A tryptophan on a short helix lies at the heart of this site on a cellulase family glycosylhydrolase from Amycolatopsis sp., and a 66-residue minibinder gathers side chains from its N-terminal loop and its strands around that broad aromatic ring. All structures and effects on binding described here come from computational prediction, not from experiment.

The target sequence is: SIHTYNPWAFCSATAPNYLTWDGSMNYLPDGDVNHANQLFSSKGIHVAWTEMGATVKPYNGADNSDQVANYDSHIASYAKQFGQKIMVWDNGSIGIGDDQFGLLNRNTAAWQRPNIVNRLSGVYP

The starting binder is: MPPRVRKQKRNEELTVFVLVDDDDRLITEIVDNKTGQVYQRVKPYDEDDDDVFNFDIDDIKVNFPQ

Folding the sequences together gives this model.
Amino acid sequence: SIHTYNPWAFCSATAPNYLTWDGSMNYLPDGDVNHANQLFSSKGIHVAWTEMGATVKPYNGADNSDQVANYDSHIASYAKQFGQKIMVWDNGSIGIGDDQFGLLNRNTAAWQRPNIVNRLSGVYP
Amino acid sequence: MPPRVRKQKRNEELTVFVLVDDDDRLITEIVDNKTGQVYQRVKPYDEDDDDVFNFDIDDIKVNFPQ
């Protein structure tokens, strides 16, 4: 069981944050996946990233959930290439800002961030 | 759990996070405020080593990846 929130500048909301994910910083989470492959997946040992994700933050008059979708789906897609599984940290916090990692609205049983969920579903047809 | 921010500093050029995660890693993440490029150093967290939290951000020199 291992966890990644890399880079914290994107995943957090506690300081000057980078709000977009265009792929130019993929090398950071890719490094985590590559390292797990070197240690485990390449040797046939199953890897599960039991926590990963990024907070949803204010952006462009709305929120950056589409950017979080880019981030999450990239990591899922890259990890899949090595047979590694990912699980998004869904802490039940469905607002915007600090600690707001949640995807499921536990009061309504509906996705609060369906765009992220849809992008992740596309990785695992 | 996401990592705890144990120290955060910012000047005109850089933002620095010193994080401790629940896998007992100490993560130093240094961000170029202008370009968004990130430099990271990861080591095992040593609870007896407080010097990692005592730094002058104006003394930091970092070669960011391009």

The tryptophan is target Trp8, and around it sit binder Pro2, Pro3, Val5, Phe17, Leu19 and Glu29. Elsewhere, the binder's fourth strand runs past target Asn6, Pro7, Tyr27 and Leu28, while the loop between its second and third strands approaches target His3. Each variant is made from the working design, the best one found up to that point, and is compared with it.

## Variant 1: D32E

In silico, D32E should leave affinity for the target about the same. Binder Asp32, on the third strand, hydrogen-bonds to target Tyr18 through its backbone. The longer glutamate has no lasting contact, and binder Pro65 also leaves target Tyr27, so neither interaction appears to contribute much. The edit is not kept.

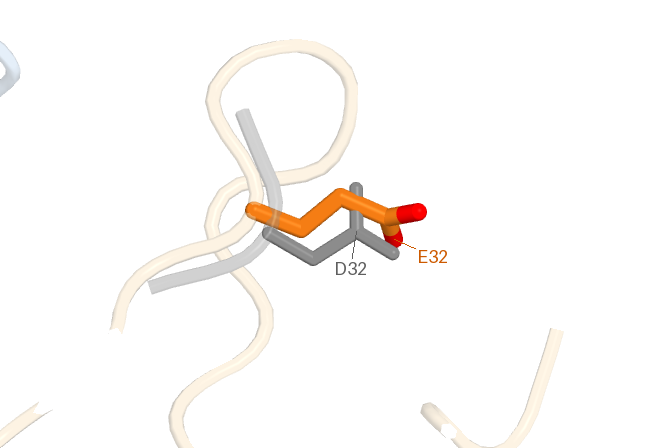
The D32E site, with no target residue near enough to draw; close-ups show the old side chain in gray, the new one in orange and any target residues in blue. These views use one predicted model apiece and draw its polar contacts as dashes; the text counts only contacts that most of the models share.

## Variant 2: V38R

Should V38R be made, recognition of the target is predicted to deteriorate sharply. Binder Val38, on the fourth strand, rests against target Pro7 and Leu28 and makes a backbone hydrogen bond to Tyr27. With arginine, the binder cannot be placed reliably. A long, charged side chain probably fits poorly against this nonpolar patch, and valine stays.

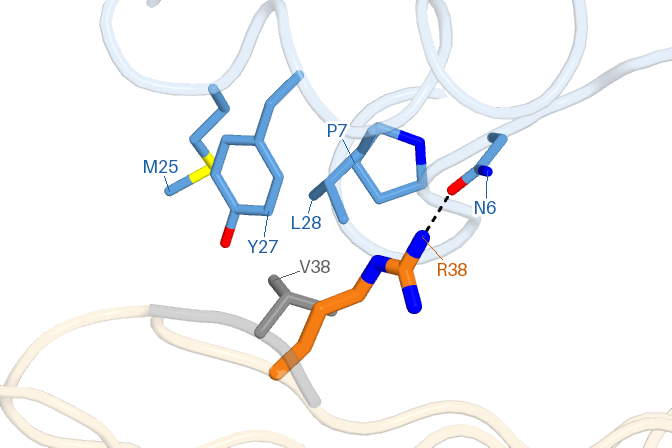
V38R beside target Asn6, Pro7, Met25, Tyr27 and Leu28.

## Variant 3: E29L

The binder bearing E29L falls far short of the working design in the prediction. Binder Glu29, on the third strand, lies against target Pro7 and Trp8 and hydrogen-bonds to the backbone of Trp8 and Ala9. Leucine offers nonpolar surface but cannot accept hydrogen bonds, which may be why no convincing complex forms. The edit is dropped.

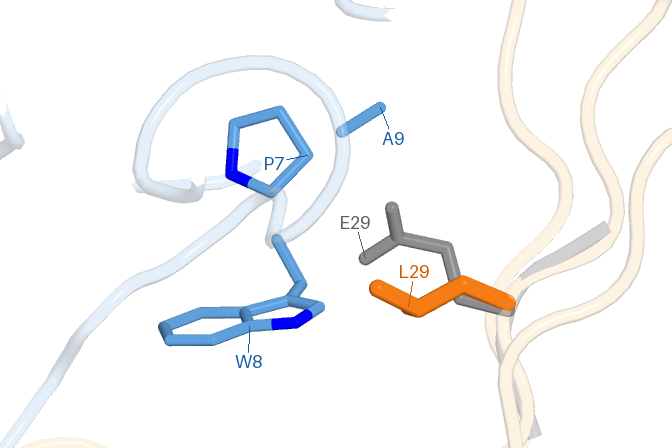
E29L, overlaid on the earlier design's pose, with target Pro7, Trp8 and Ala9.

## Variant 4: D32H

Relative to the working design, D32H is predicted to bind about the same. Histidine, like glutamate before it, loses the backbone hydrogen bond to target Tyr18 and finds no stable replacement. Two chemically different substitutions now suggest that this binder position is tolerant. Aspartate remains.

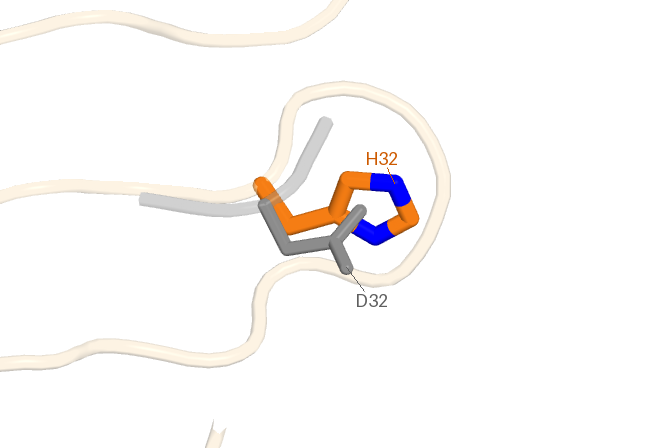
The D32H site, where no target residue lies within drawing range.

## Variant 5: Q40I

Carrying Q40I, the binder is impaired in predicted binding. Binder Gln40, on the fourth strand, both hydrogen-bonds to target Asn6 and leans on Leu28. Isoleucine has no amide and branches close to the backbone, and either difference could explain why the binder's placement becomes uncertain. Glutamine is retained.

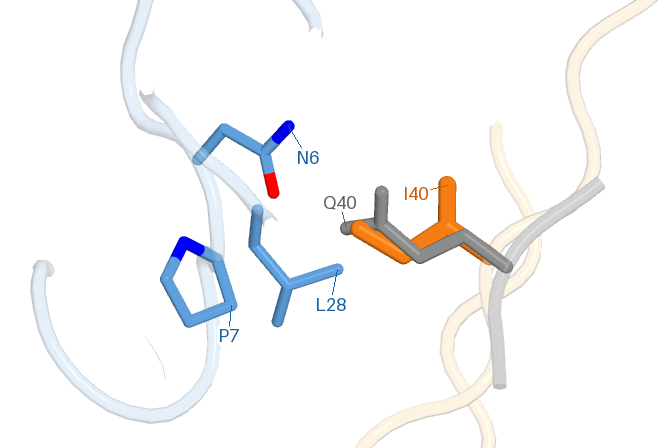
Q40I with target Asn6, Pro7 and Leu28.

## Variant 6: E29A

For the E29A variant, the computed affinity declines steeply. Alanine removes both the carboxylate that meets the target backbone and most of the chain that touches target Pro7 and Trp8, and no dependable binding mode emerges. Since the bulkier leucine fares as badly, the lost hydrogen bonds are the likeliest shared cause. The binder keeps Glu29.

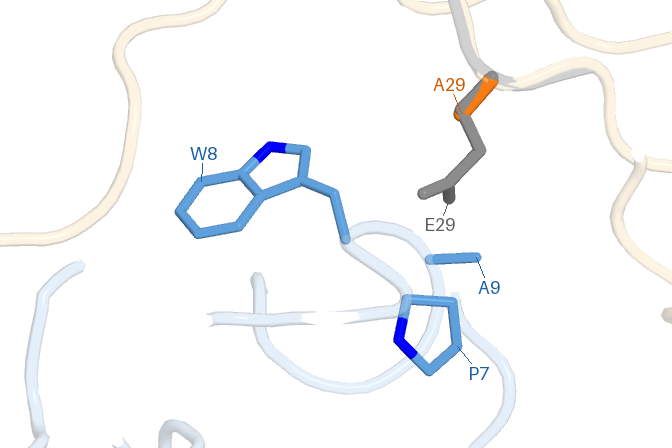
E29A, superposed on the earlier design's pose, near target Pro7, Trp8 and Ala9.

## Variant 7: P65I

In silico, P65I should not appreciably alter affinity. Binder Pro65, in the C-terminal tail, sits against the ring of target Tyr27, whereas isoleucine settles on no partner. This contact also vanishes without evident cost in D32E, so it seems peripheral. The working design is unchanged.

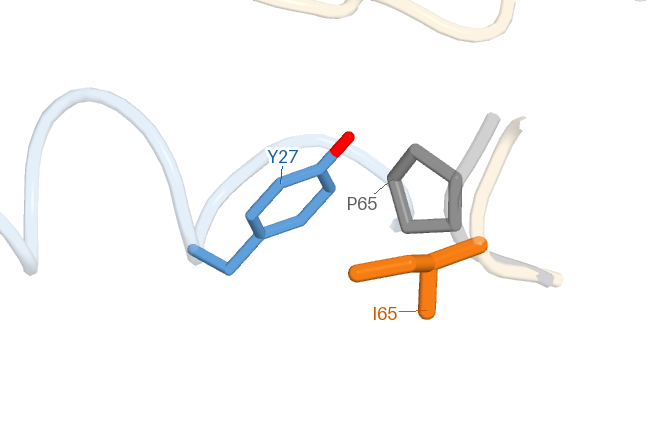
P65I next to target Tyr27.

## Variant 8: Q8I

Should Q8I be made, recognition is expected to continue much as before. Binder Gln8, on the first strand, only grazes target Thr14 and Ala15, and isoleucine merely brushes Thr14. Added hydrophobicity presumably earns little where it is not buried. Binder Arg25 also loses its hydrogen bond to target His3, and the edit is not adopted.

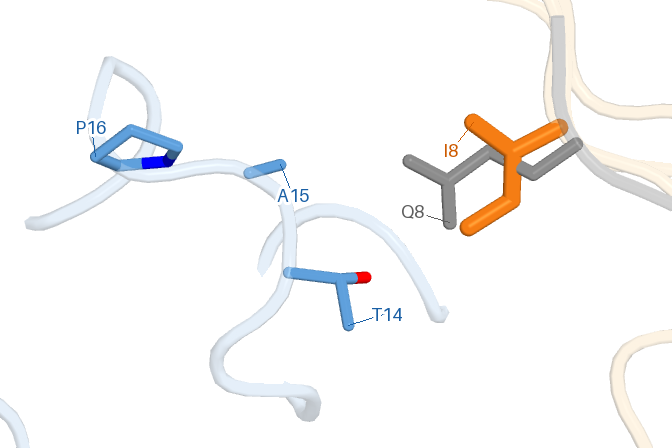
Q8I alongside target Thr14, Ala15 and Pro16.

## Variant 9: R10E

The binder bearing R10E performs like the working design in the model. Binder Arg10, also on the first strand, lies against target Pro16, while glutamate just skims Ala15. That a full charge reversal matters so little suggests no important electrostatic role for this position. Arginine stays.

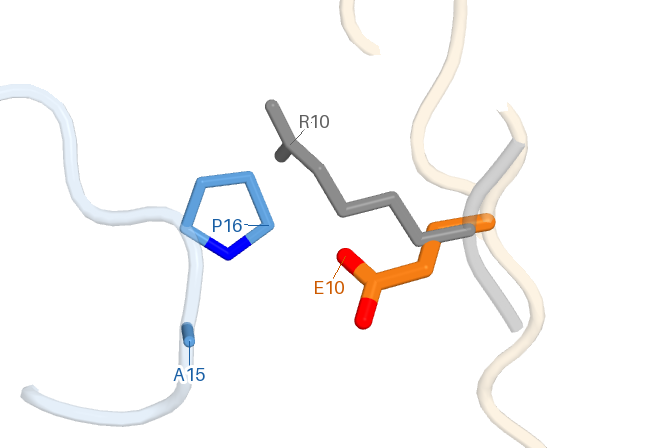
R10E with target Ala15 and Pro16.

## Variant 10: R25L

Relative to the working design, R25L is expected to bind about equally well. Binder Arg25, on the third strand, donates a hydrogen bond to the backbone of target His3, and leucine makes no persistent contact. As with Q8I, that bond looks dispensable, perhaps because water can replace it. The edit is set aside.

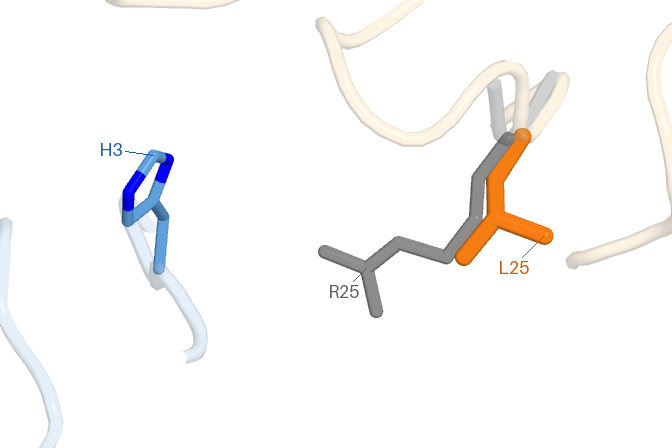
R25L near target His3.

## Variant 11: D23Y

Carrying D23Y, the binder is improved in predicted binding. Binder Asp23, in the loop between the second and third strands, scarcely reaches target Ile2 and His3. Tyrosine instead lays its ring against His35, Leu39 and Phe40 on a target helix, a largely nonpolar surface that plausibly suits an aromatic group better than a carboxylate.

Its neighbours adjust too. Binder Asp22 moves its hydrogen bond to the backbone of target His3 and escapes the like charge of target Glu51, while binder Arg25 trades His3 for contact with target His35. These shifts may share in the gain. This variant becomes the working design.

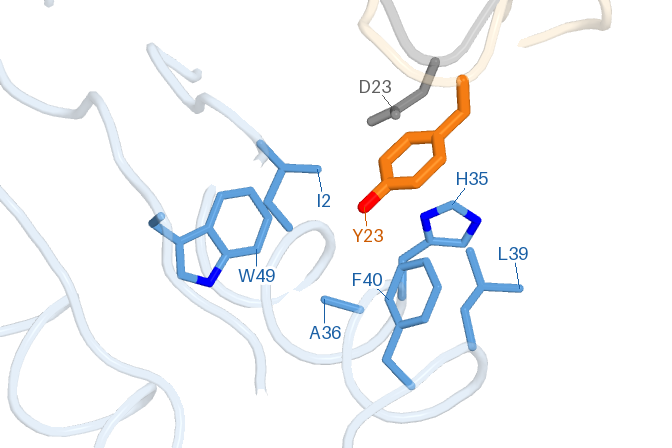
D23Y, with the old binder laid onto the new pose, among target Ile2, His35, Ala36, Leu39, Phe40 and Trp49.

## Variant 12: P3V/E29D

For the P3V/E29D variant, the modelled affinity declines. Binder Pro3 touches target Tyr5 and Trp8, but valine holds only Trp8. Aspartate at binder position 29 keeps the charge yet, one methylene shorter, loses the hydrogen bonds to the target backbone and hardly meets Pro7 and Trp8. A new salt bridge from binder Arg25 to target Asp32 does not make up the difference. Earlier results cast suspicion on E29D, though the two edits are not separated here. Neither is kept.

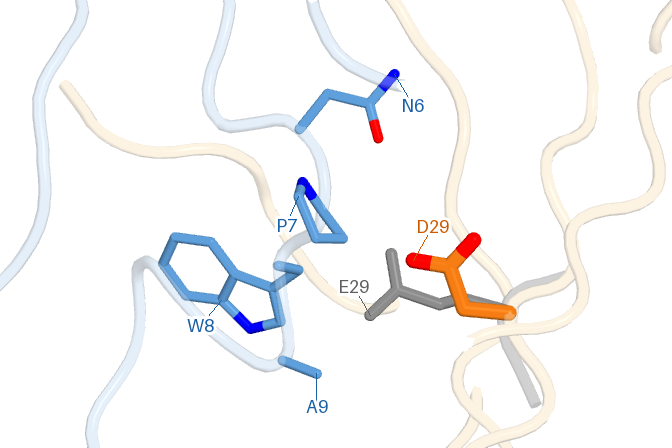
The E29D edit with target Asn6, Pro7, Trp8 and Ala9.

## Variant 13: Y23F/G36L

In silico, Y23F/G36L should raise affinity greatly. Without the hydroxyl, the ring at binder position 23 keeps target His35 and Leu39 and exchanges Phe40 for Ile2 and Trp49. On the fourth strand, binder Gly36 makes only glancing contact with target Tyr18 and Met25, whereas leucine covers Pro16 and Tyr18.

Binder Arg25 also forms a salt bridge with target Asp32, binder Gln37 meets target Met25, and binder Val38 shifts from Met25 to Tyr18, while binder Val31 loses target Ala9. Both edits plausibly bury more nonpolar surface, but their separate contributions are unknown. Both enter the working design.

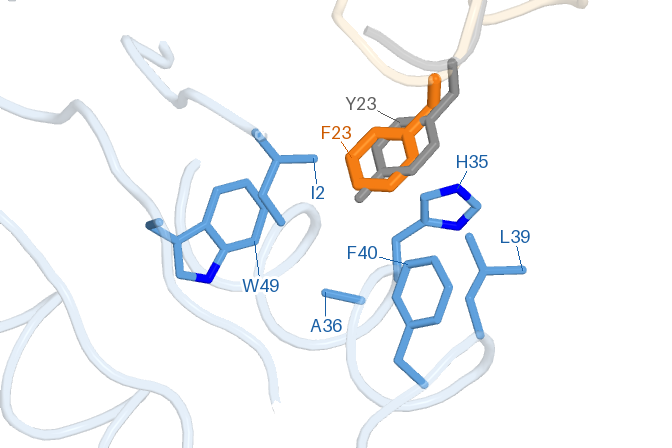
The Y23F edit among target Ile2, His35, Ala36, Leu39, Phe40 and Trp49.

## Variant 14: F17V/E29R

Should F17V/E29R be made, recognition is predicted to deteriorate severely. Binder Phe17, on the second strand, presses against target Trp8 and Ala9, the same residues whose backbone binder Glu29 engages. Valine shrinks that cover, arginine replaces a hydrogen-bond acceptor with a bulky donor, and the model finds no trustworthy arrangement. The result fits the other losses of Glu29 but cannot establish how much Phe17 matters. The pair is discarded.

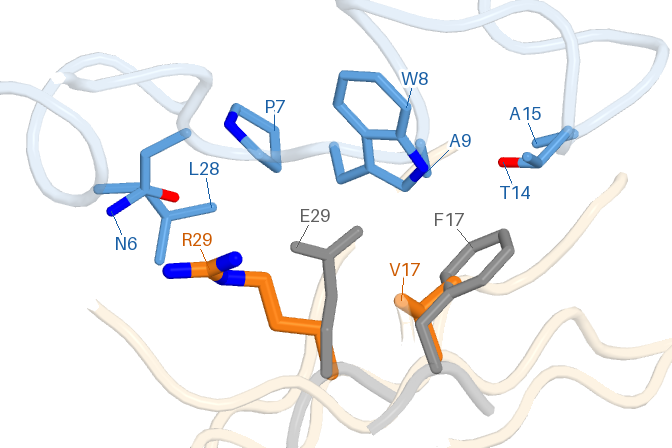
F17V/E29R with target Asn6, Pro7, Trp8, Ala9, Thr14, Ala15 and Leu28.

## Variant 15: P3Q

The binder bearing P3Q is computed to perform much like the working design. Glutamine in the N-terminal loop only brushes target Tyr5 and Trp8, where proline sits snugly. This tolerance adds to the suspicion that E29D drives the decline of P3V/E29D, although glutamine is no direct test of valine. Proline stays.

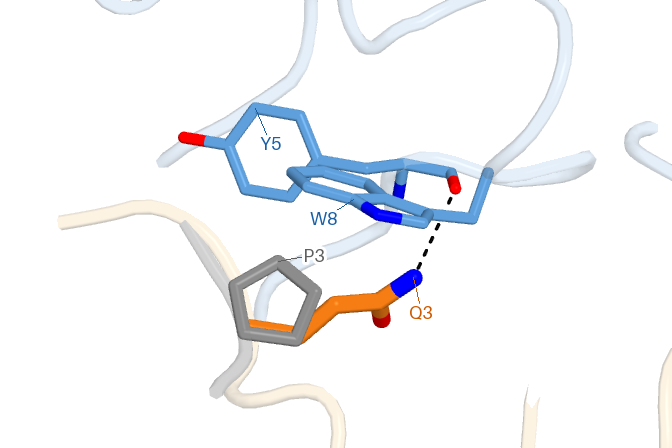
P3Q beside target Tyr5 and Trp8.

## Variant 16: Q40N

Relative to the working design, Q40N is predicted to bind worse. The shorter amide still hydrogen-bonds to target Asn6 but no longer reaches Leu28. Farther away, binder Phe23 slips from target His35 and Leu39 toward Ser1 and His3, and binder Asp22 loses its bond to His3 and again nears target Glu51. Taken with Q40I, this suggests that the position needs both an amide and sufficient length. Glutamine is kept.

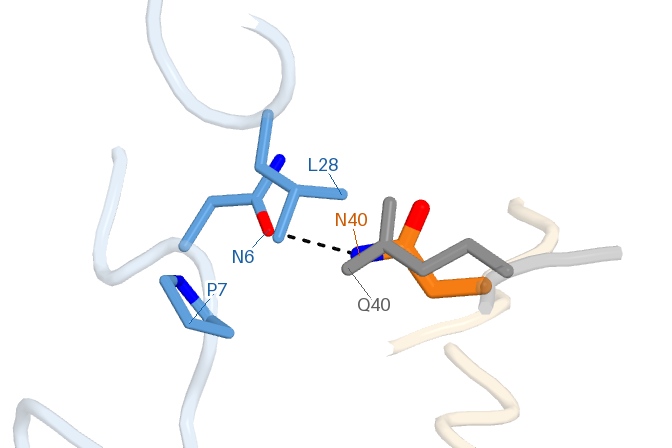
Q40N with target Asn6, Pro7 and Leu28.

## Variant 17: K43E

Carrying K43E, the binder is improved in modelled binding. Neither lysine nor glutamate at this fourth-strand position holds a consistent contact with the target, and the only other change is that binder Arg10 leaves target Pro16. The contacts do not explain the gain; an effect of charge at a distance, or on the binder's own fold, is only a conjecture. The edit joins the working design.

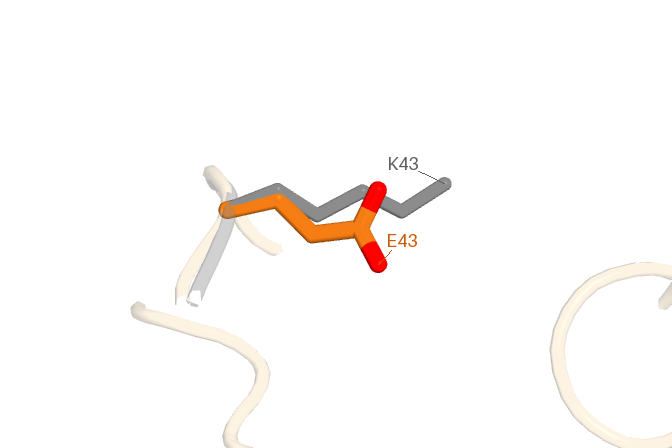
The K43E site, with no target residue close enough to show.

## What the target favors

The best design overall carries D23F/G36L/K43E and is predicted to bind far better than the starting binder, with a confidently modelled interface.

Its sequence is: MPPRVRKQKRNEELTVFVLVDDFDRLITEIVDNKTLQVYQRVEPYDEDDDDVFNFDIDDIKVNFPQ

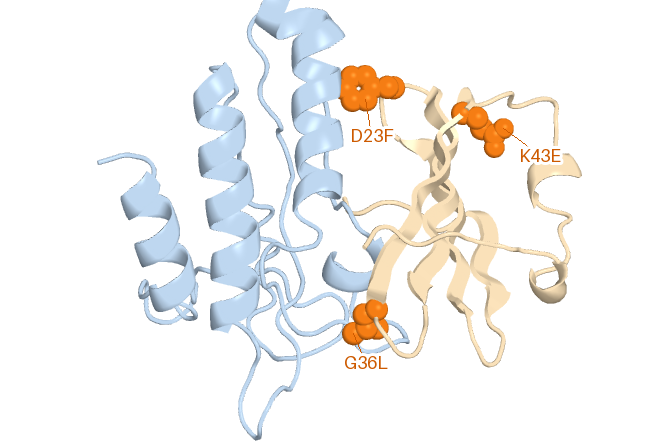
The whole final complex, with the target in pale blue, the binder in pale orange and the side chains that differ from the start as orange spheres.

The predictions favor a binder that surrounds target Trp8 with nonpolar side chains and anchors itself to the backbone of Trp8 and Ala9 through a glutamate at position 29. Every variant that replaces this glutamate fares worse. Nearby, they favor a compact valine at binder position 38, against target Pro7 and Leu28, and a glutamine at position 40, long enough to touch Leu28 while bonding to Asn6.

Around that core, predicted binding rises with an aromatic ring at binder position 23, facing target His35 and Leu39. It rises greatly when that ring is phenylalanine and a leucine at position 36 also covers target Pro16 and Tyr18. Glutamate is preferred to lysine at binder position 43, for no visible reason, while the single edits tried at positions 3, 8, 10, 25, 32 and 65 make little difference.

The changes to avoid, by these predictions, are removing the carboxylate at binder position 29, placing a long, charged side chain at 38, and shortening or removing the amide-bearing side chain at 40. Even aspartate at 29 is suspect, because a polar group appears to serve this target best when its side chain also has the reach to put it in place.